# A nanobody on ribosomal protein L7Ae

The surface covered here belongs to ribosomal protein L7Ae from Bacillaceae and spans exposed helices, an acidic loop and a neighboring strand. The binder is a nanobody, with binding loops CDR1, CDR2 and CDR3. Every structure and every effect on binding described here is predicted by computation, not measured.

Target sequence: MLTRGKVNGSTKKLTQMQLTCIWVSDNIIKVLPFILVTLEDMKMSYEKVAQAKSDIIIGTKQTLKAMKNGEVDEVITADDADQSMTFKVADMARQLNIPHTRVASMKELGNACGIDVGAATVAIKQ

Starting nanobody: QVQLQESGGGLVQAGGSLRLSCAASGNILSLYPNGWYRQAPGKEREFVAAINPGGKIDYADSVKGRFTISRDNAKNTVYLQMNSLKPEDTAVYYCASDGGAYWGQGTQVTVSS

Computed backbone of the complex, before any changes:
Amino acid sequence: MLTRGKVNGSTKKLTQMQLTCIWVSDNIIKVLPFILVTLEDMKMSYEKVAQAKSDIIIGTKQTLKAMKNGEVDEVITADDADQSMTFKVADMARQLNIPHTRVASMKELGNACGIDVGAATVAIKQ
Amino acid sequence: QVQLQESGGGLVQAGGSLRLSCAASGNILSLYPNGWYRQAPGKEREFVAAINPGGKIDYADSVKGRFTISRDNAKNTVYLQMNSLKPEDTAVYYCASDGGAYWGQGTQVTVSS
Repeated sequence: MLTRGKVNGSTKKLTQMQLTCIWVSDNIIKVLPFILVTLEDMKMSYEKVAQAKSDIIIGTKQTLKAMKNGEVDEVITADDADQSMTFKVADMARQLNIPHTRVASMKELGNACGIDVGAATVAIKQ
Repeated sequence: QVQLQESGGGLVQAGGSLRLSCAASGNILSLYPNGWYRQAPGKEREFVAAINPGGKIDYADSVKGRFTISRDNAKNTVYLQMNSLKPEDTAVYYCASDGGAYWGQGTQVTVSS
């Protein structure tokens, strides 16, 4: 009998192995299409930032100010950054109808900007 | 087509506990950062807590140690366990999904002294 239980450690030894294998496989089937699209979107976003070097703003505070001034075409936030800051950027982007893209890594976003540190928020100027 | 439904709000005495739930349809919550905001009367909305796909959790300083955010991927639901509630926690609590792109209608939490 197949069940969709929680990941890891929920049932008898033999049943746990069977449920774990099915859960992992079923999870991969259901989430893999979303993961693949997300990875491609993130790659395109990093490349876009790298190509826009002279037209970018780095930093959450500066990005929020630029968004309020109508100077921003698009904003990018990293999901491993401080979410109290990135959610604020997302909320403002939504209110101002500014495109907002999420990427997974502050480190990779910083690399795309050509800096040696991570970036939590990057804006692409008009 | 993303819809968020908060539940679990209500009236509770100071020192008590409540557990808020946010059930989603139209997306898979575990692929995105999700969280909770609140808004007290006459105040701006403020960040409460968020959890990202990698399991990183962030809390507002005002709720650290009292509130716990968690996620049940099988139910596509995010929770906020609120303990040691104070009158200043009184607010409408909003679920925010997809890193802040979608918001629920809110659920009222009232903490009486």

Residues are numbered sequentially along each chain, not by an antibody scheme. Each mutant is compared with the parent sequence, the best design so far, which stays the same unless a mutant outranks it.

## CDR2 and the acidic loop

What happens with alanine in place of Ile51 and arginine in place of Asn52? The isoleucine grazes the target's Gln83, and the asparagine hydrogen-bonds to the backbone of its Asp79. This mutant is a poorer predicted binder. Arg52 bonds instead to the backbone of target Asp80 and Ala81, Ala51 has no lasting contact, and the binder's Pro33 leaves target Phe87 and Arg102. The long arginine may displace its neighbors, though either change could be responsible.

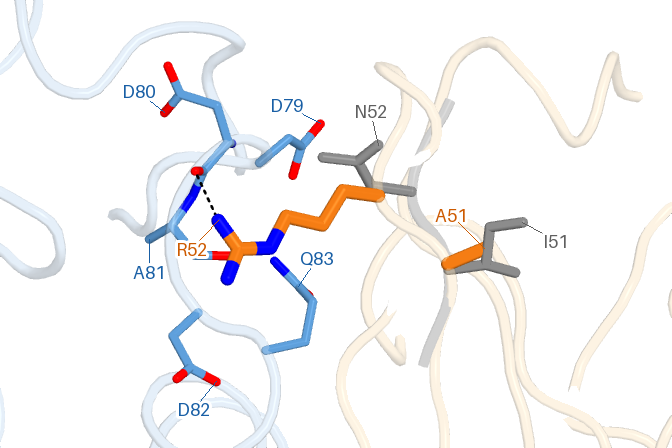
Arg52 and Ala51 beside target Asp79 through Gln83, with old side chains gray, new ones orange and target residues blue. In every panel, a dashed line is a polar contact in that particular model; the discussion ignores those that don't recur across predictions.

## The strand around Arg102

Suppose we put glycine in place of Asp98, a CDR3 residue with a backbone hydrogen bond to the target's Arg102? The change is expected to hurt. Gly98 only brushes the arginine, and CDR1 loses packing against target Phe34 and Arg102. Glycine's flexibility probably loosens the backbone that made the bond.

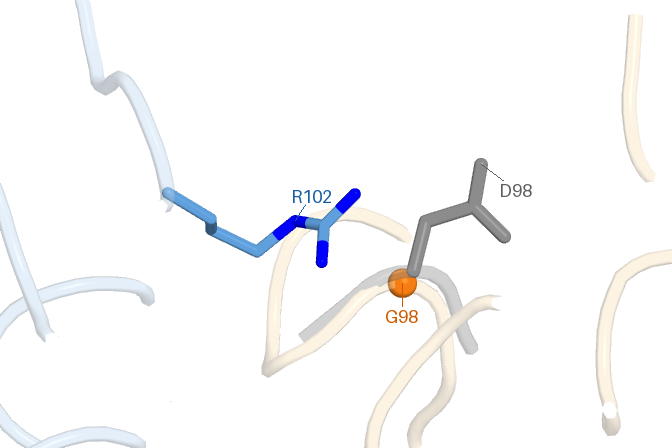
Glycine in place of Asp98, near target Arg102.

What about tryptophan in place of Tyr32, which rests on that same arginine from CDR1? This is computed to be favorable, and Trp32 enters the parent sequence. The binder shifts, leaving the tryptophan only skimming target Lys30 and costing Pro33 its packing. Meanwhile, framework Tyr37 hydrogen-bonds to the backbone of target Phe87 and meets Asp91, and framework Phe47 reaches Phe87. The benefit may come from this reseating.

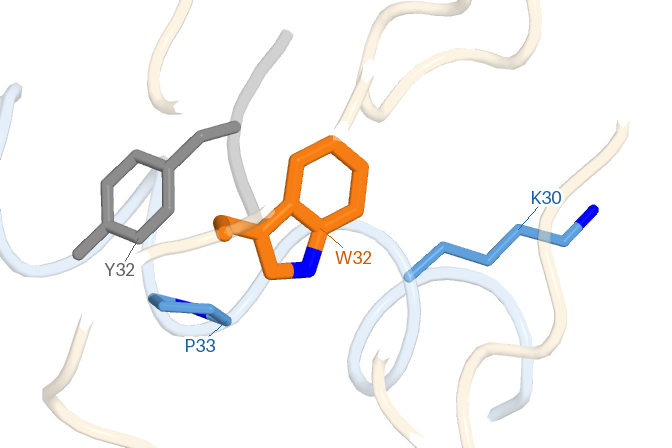
Tryptophan in place of Tyr32 near target Lys30 and Pro33, with the old binder laid onto the new pose.

## The loops beside the Phe87 helix

Now, what of phenylalanine in place of Ile28, glutamate in place of Ile51 and alanine in place of Gly99? Ile28 currently has no stable contact, Ile51 grazes target Gln83, and Gly99 lies lightly against target Thr86, Phe87, Ala90 and Arg102. The result is a much poorer predicted binder. None of the new side chains gains a firm hold. In the shifted pose, the binder's Asp98 forms a salt bridge with Arg102, but its Ala96 leaves Phe87 and its Arg45 approaches the like-charged target Arg94. The blame cannot be divided.

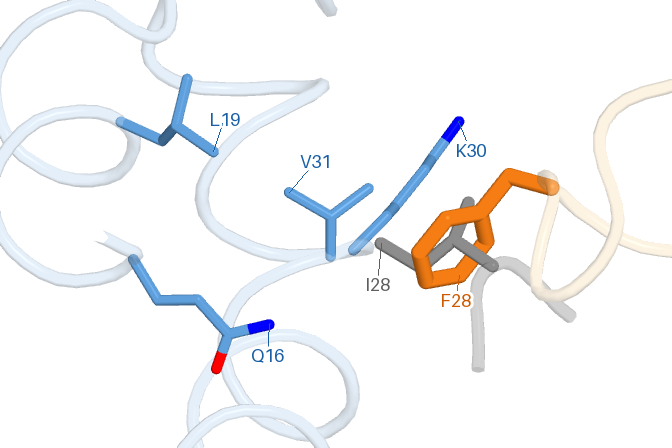
Phenylalanine in place of Ile28, with target Gln16, Leu19, Lys30 and Val31.

How does the binder fare with tryptophan in place of Leu29, serine in place of Ala101 and isoleucine in place of Tyr102? The old contacts are all faint: the leucine with target Leu14 and Leu19, the alanine with Ala90 and Arg94, the tyrosine with Arg94. Together the changes are expected to help, and all three join the parent sequence. Ser101 hydrogen-bonds to target His100, while Trp29 and Ile102 find no steady partner. The pose moves, bringing Trp32 onto target Arg102 and Pro33 back onto Asp79 and Phe87. The serine's bond is a plausible contributor, but its share is unknown.

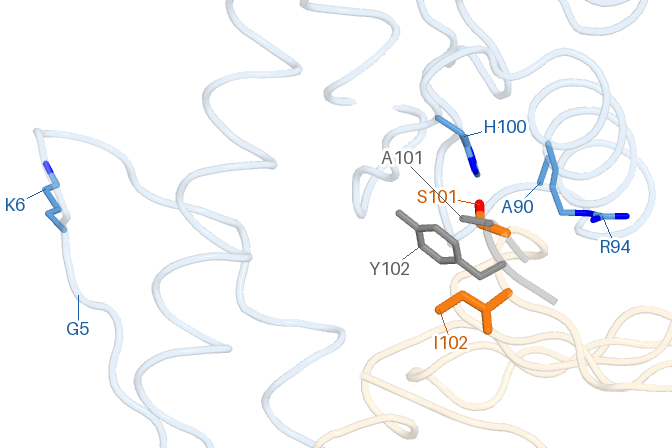
Ser101 and Ile102 with target Gly5, Lys6, Ala90, Arg94 and His100.

Next, what about tyrosine in place of Ile57, threonine in place of Ala96 and tyrosine in place of Ser101? The first two old residues just reach target Gln83 and Phe87, respectively, and the serine bonds to His100. The combination is computed to be strongly unfavorable. No reliable binding arrangement emerges, so crowding by the larger side chains is only a guess.

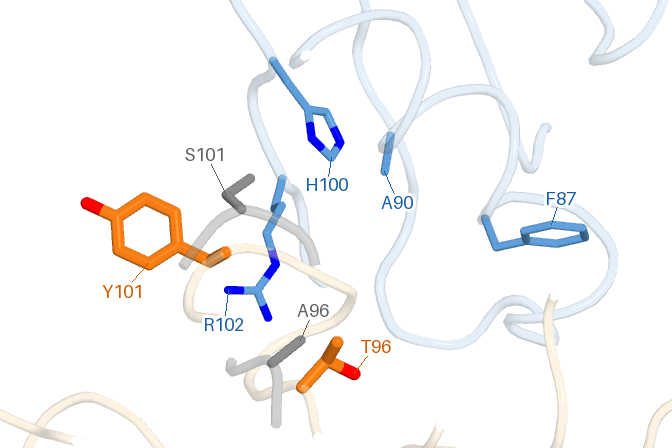
Tyr101 and Thr96 with target Phe87, Ala90, His100 and Arg102.

What follows from aspartate in place of Asn34, a CDR1 residue that grazes the target's Phe87? This mutant is a far poorer predicted binder. Asp34 forms a salt bridge with target Arg102 and Trp29 reaches target Phe34, but the pose shifts and Trp32 comes off the arginine. In this setting, the new charge pair may cost more in fit than it returns.

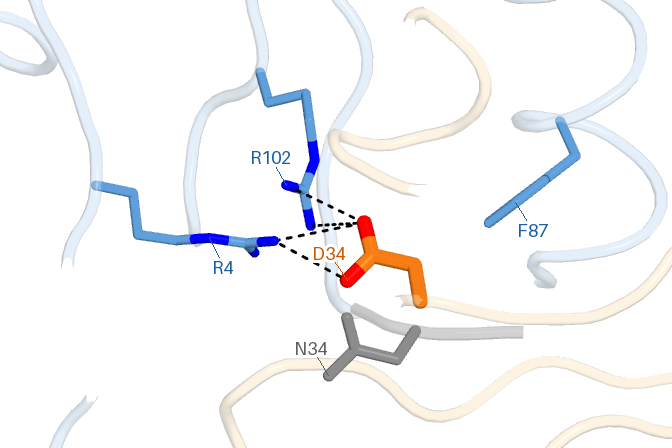
Aspartate in place of Asn34, with target Arg4, Phe87 and Arg102.

And leucine in place of Gly100, where CDR3 passes close to target Phe87, Ala90 and Asp91? That is expected to hurt badly. The leucine packs against those very residues, yet the binder moves, and Trp32 and Pro33 lose their hold on target Arg102, Asp79 and Phe87. The added bulk seems to act as a wedge.

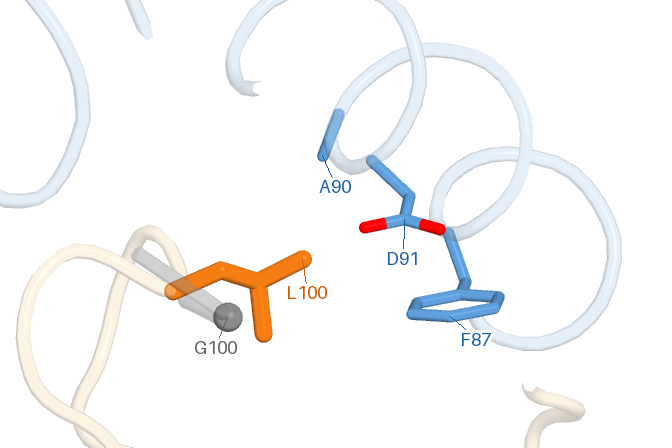
Leucine in place of Gly100 by target Phe87, Ala90 and Asp91, with the old binder laid onto the new pose.

## Around Asp79, Gln83 and Phe87

What do we get with tryptophan in place of Pro33 and histidine in place of Asp58? The proline nestles against target Asp79, Phe87 and Arg102. The aspartate hydrogen-bonds to the side chain and backbone of target Gln83, close to the like-charged Asp82. We get a much poorer predicted binder, with no dependable model of the complex. Tryptophan may be too large, or the Gln83 bonds may be missed.

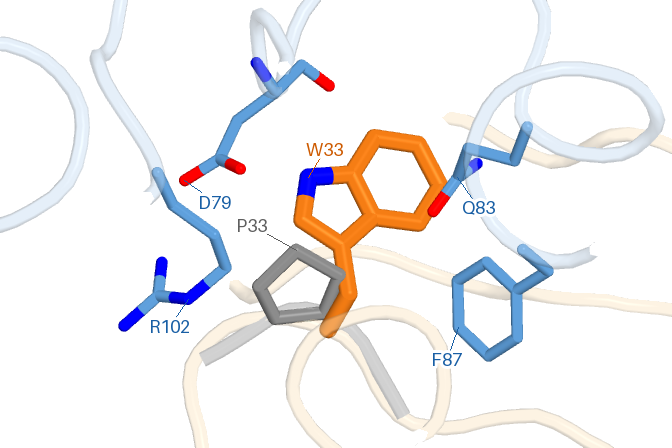
Tryptophan in place of Pro33 among target Asp79, Gln83, Phe87 and Arg102, with the mutant laid onto the parent's pose.

Consider tyrosine in place of Trp32, glutamate in place of Asn52 and alanine in place of Gly54: what then? Trp32 lies on target Arg102, Asn52 bonds to the Asp79 backbone, and Gly54 has no regular partner. The set is computed to be highly unfavorable, and its position on the target is uncertain. Glutamate might be repelled by the acidic loop, although undoing Trp32 could also matter.

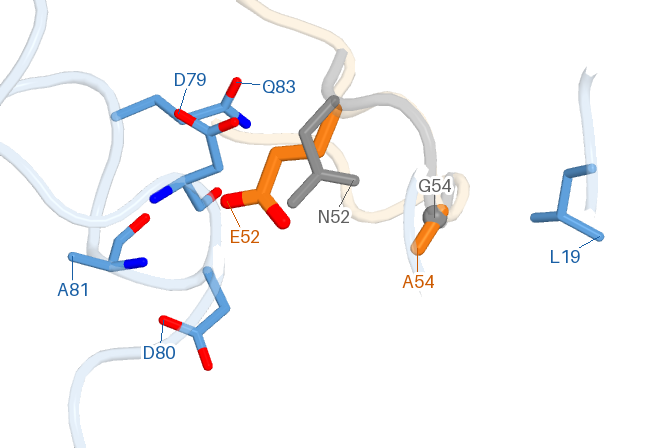
Glu52 and Ala54 near target Leu19, Asp79, Asp80, Ala81 and Gln83, with the mutant laid onto the parent's pose.

What does alanine in place of Gly99 do by itself? The glycine skims target Thr86, Phe87, Ala90, His100 and Arg102. The added methyl group is expected to hurt greatly. Ala99 packs on Phe87, but the binder shifts and Trp32 and Pro33 lose their packing. This turn probably needs glycine's small size or backbone freedom.

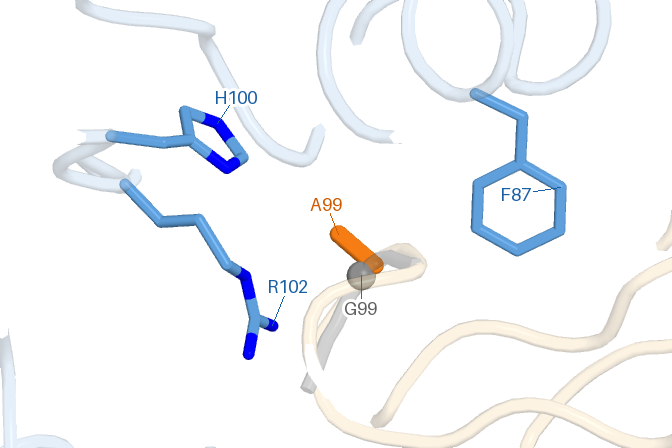
Alanine in place of Gly99, with target Phe87, His100 and Arg102.

What if that alanine in place of Gly99 comes with arginine in place of Lys56, which makes a backbone hydrogen bond with target Gln83? The pair makes a far poorer predicted binder. Arg56 bonds to the backbone of target Asp80 and Ala99 meets Arg102, while the same CDR1 packing disappears. Since the alanine suffices for such a loss, we learn little about the arginine.

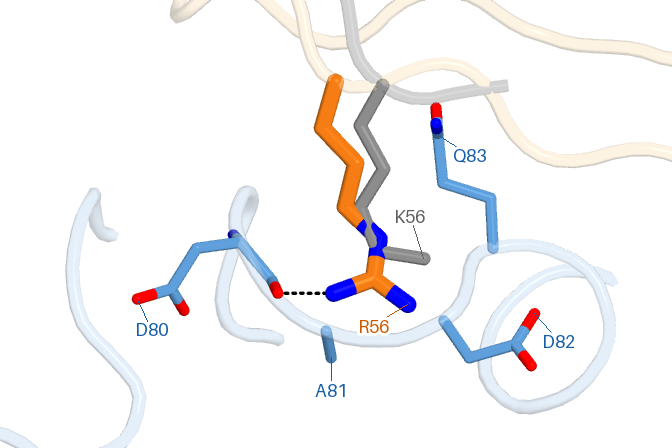
Arginine in place of Lys56, beside target Asp80, Ala81, Asp82 and Gln83.

How about tyrosine in place of Trp32, aspartate in place of Asn34 and threonine in place of Pro53? Trp32 covers target Arg102, Asn34 grazes Phe87, and Pro53 makes no consistent contact. These changes are computed to be very unfavorable. Tyr32 finds no partner, Asp34 and Thr53 only brush target Phe87 and Asp79, and framework Tyr37 slips off Asp91. Both CDR1 changes have already fared worse than their alternatives, so the threonine need not be at fault.

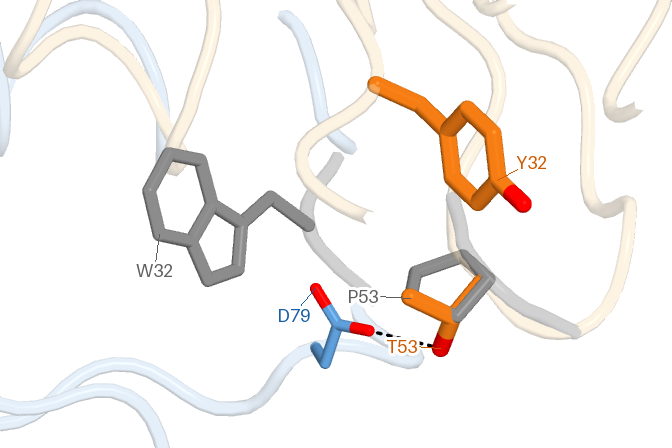
Tyr32 and Thr53 near target Asp79, with the old binder laid onto the new pose.

What is the effect of threonine in place of Ala50? This CDR2 alanine packs against target Gln83 and Phe87 and has a backbone hydrogen bond to the glutamine. The change is expected to hurt severely, and no trustworthy pose remains. A branched side chain probably cannot fit so snug a site.

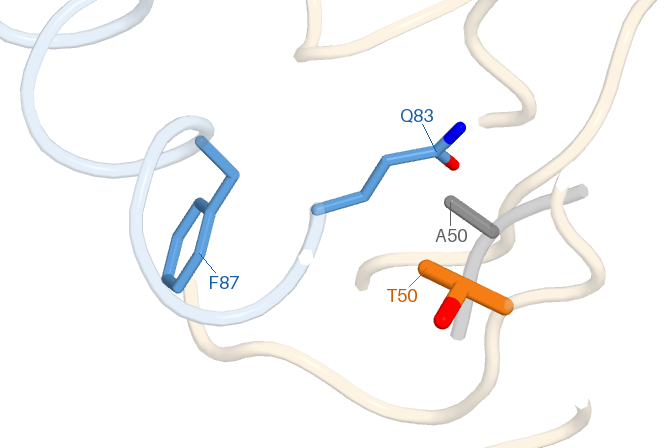
Threonine in place of Ala50, with target Gln83 and Phe87.

## Where CDR1 and CDR2 meet the target

Where do we land with aspartate in place of Leu31 and alanine in place of Gly54? The leucine lightly touches target Ile35 and Arg102, while the glycine has no firm contact. The mutant is a much poorer predicted binder. Neither new residue engages the target, and the shifted Tyr37 leaves target Asp91. A charge may suit the surface near Ile35 poorly, but the contacts explain little.

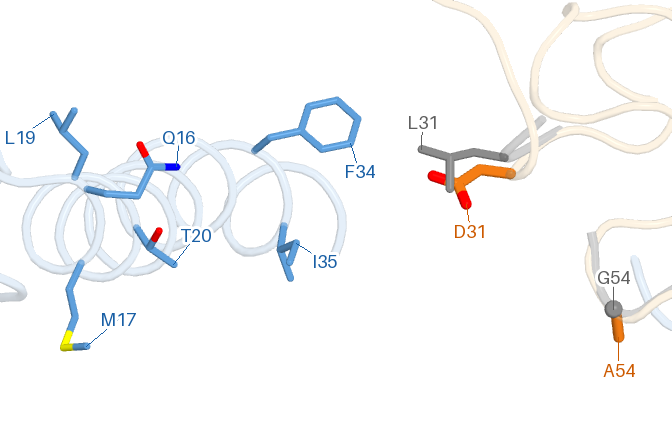
Asp31 and Ala54 with target Gln16, Met17, Leu19, Thr20, Phe34 and Ile35.

And with proline in place of Asn52, the partner of the target's Asp79 backbone, plus tyrosine in place of the unengaged Gly54? This is computed to be deeply unfavorable, with no convincing placement of the binder. Proline cannot donate the asparagine's hydrogen bond, and either change could distort the CDR2 turn.

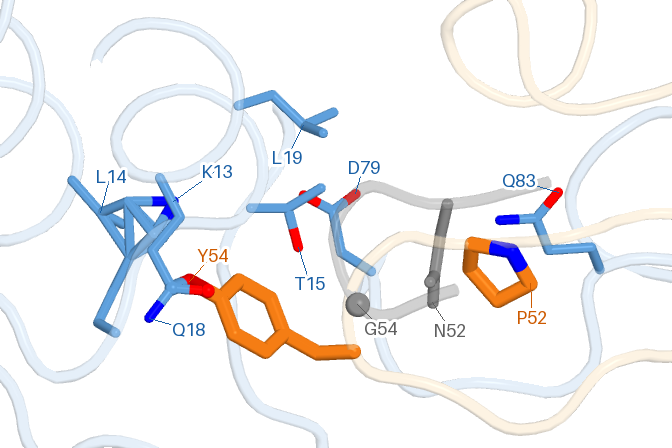
Tyr54 and Pro52 near target Lys13, Leu14, Thr15, Gln18, Leu19, Asp79 and Gln83, with the changed positions in close-up.

What comes of serine in place of Pro33 together with aspartate in place of Asn34? The proline sits against target Asp79, Phe87 and Arg102, and the asparagine just reaches Phe87. This mutant is a better predicted binder and becomes the parent sequence. Ser33 hydrogen-bonds to Asp79, including through backbone, and still packs on Phe87. Asp34 only grazes target Trp23 and Phe87. As the pose shifts, Trp29 settles on target Val31 and Phe34, and Leu31 on Ile35. Asp34 alone was expected to hurt this same parent, so the serine makes the difference, perhaps by offering hydrogen-bond donors that proline lacks. Whether it needs the aspartate is untested.

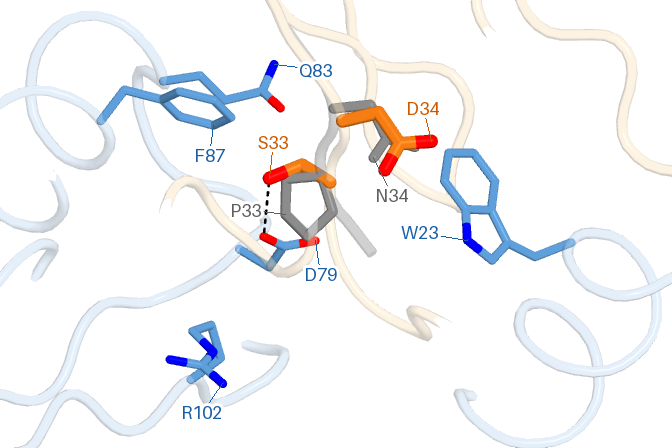
Ser33 and Asp34 with target Trp23, Asp79, Gln83, Phe87 and Arg102.

## The whole interface

That mutant is the best overall, a far better predicted binder than the start, with a confidently modelled interface. It carries Trp29, Trp32, Ser33, Asp34, Ser101 and Ile102.

Final nanobody: QVQLQESGGGLVQAGGSLRLSCAASGNIWSLWSDGWYRQAPGKEREFVAAINPGGKIDYADSVKGRFTISRDNAKNTVYLQMNSLKPEDTAVYYCASDGGSIWGQGTQVTVSS

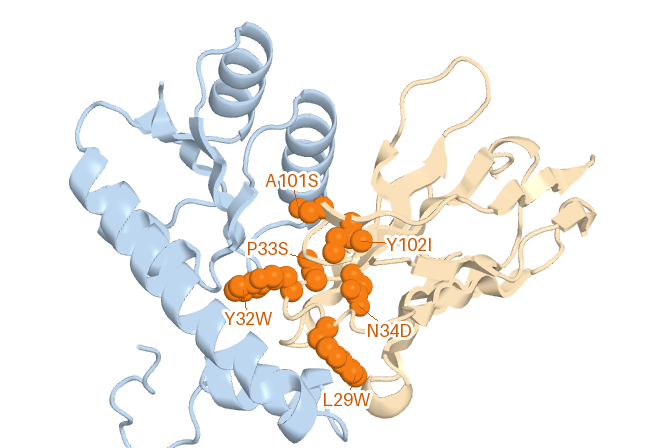
The final complex, with the target pale blue, the binder pale orange and side chains that differ from the start as orange spheres.

The predictions favor a large hydrophobic face on CDR1. The binder's Trp29 and Leu31 cover the target helix bearing Val31, Phe34 and Ile35, and its Trp32 spans target Thr38, Asp79 and Arg102 through Ala104. Along the Phe87 helix, the design keeps aromatic framework residues Tyr37, Phe47 and Trp103, and a salt bridge from its Arg45 to target Asp91.

Elsewhere, the models favor compact polar side chains: the binder's Ser33 and Asn52 at target Asp79, its Asp58 at Gln83, its Asp98 at Arg102, and its Ser101 at His100 and Arg102. They disfavor added bulk at binder positions 50, 99 and 100, and glycine at 98. Changes at 52 and 54 also fared poorly, though only in combinations. Above all, the predictions argue against gaining one local contact at the cost of the surrounding fit.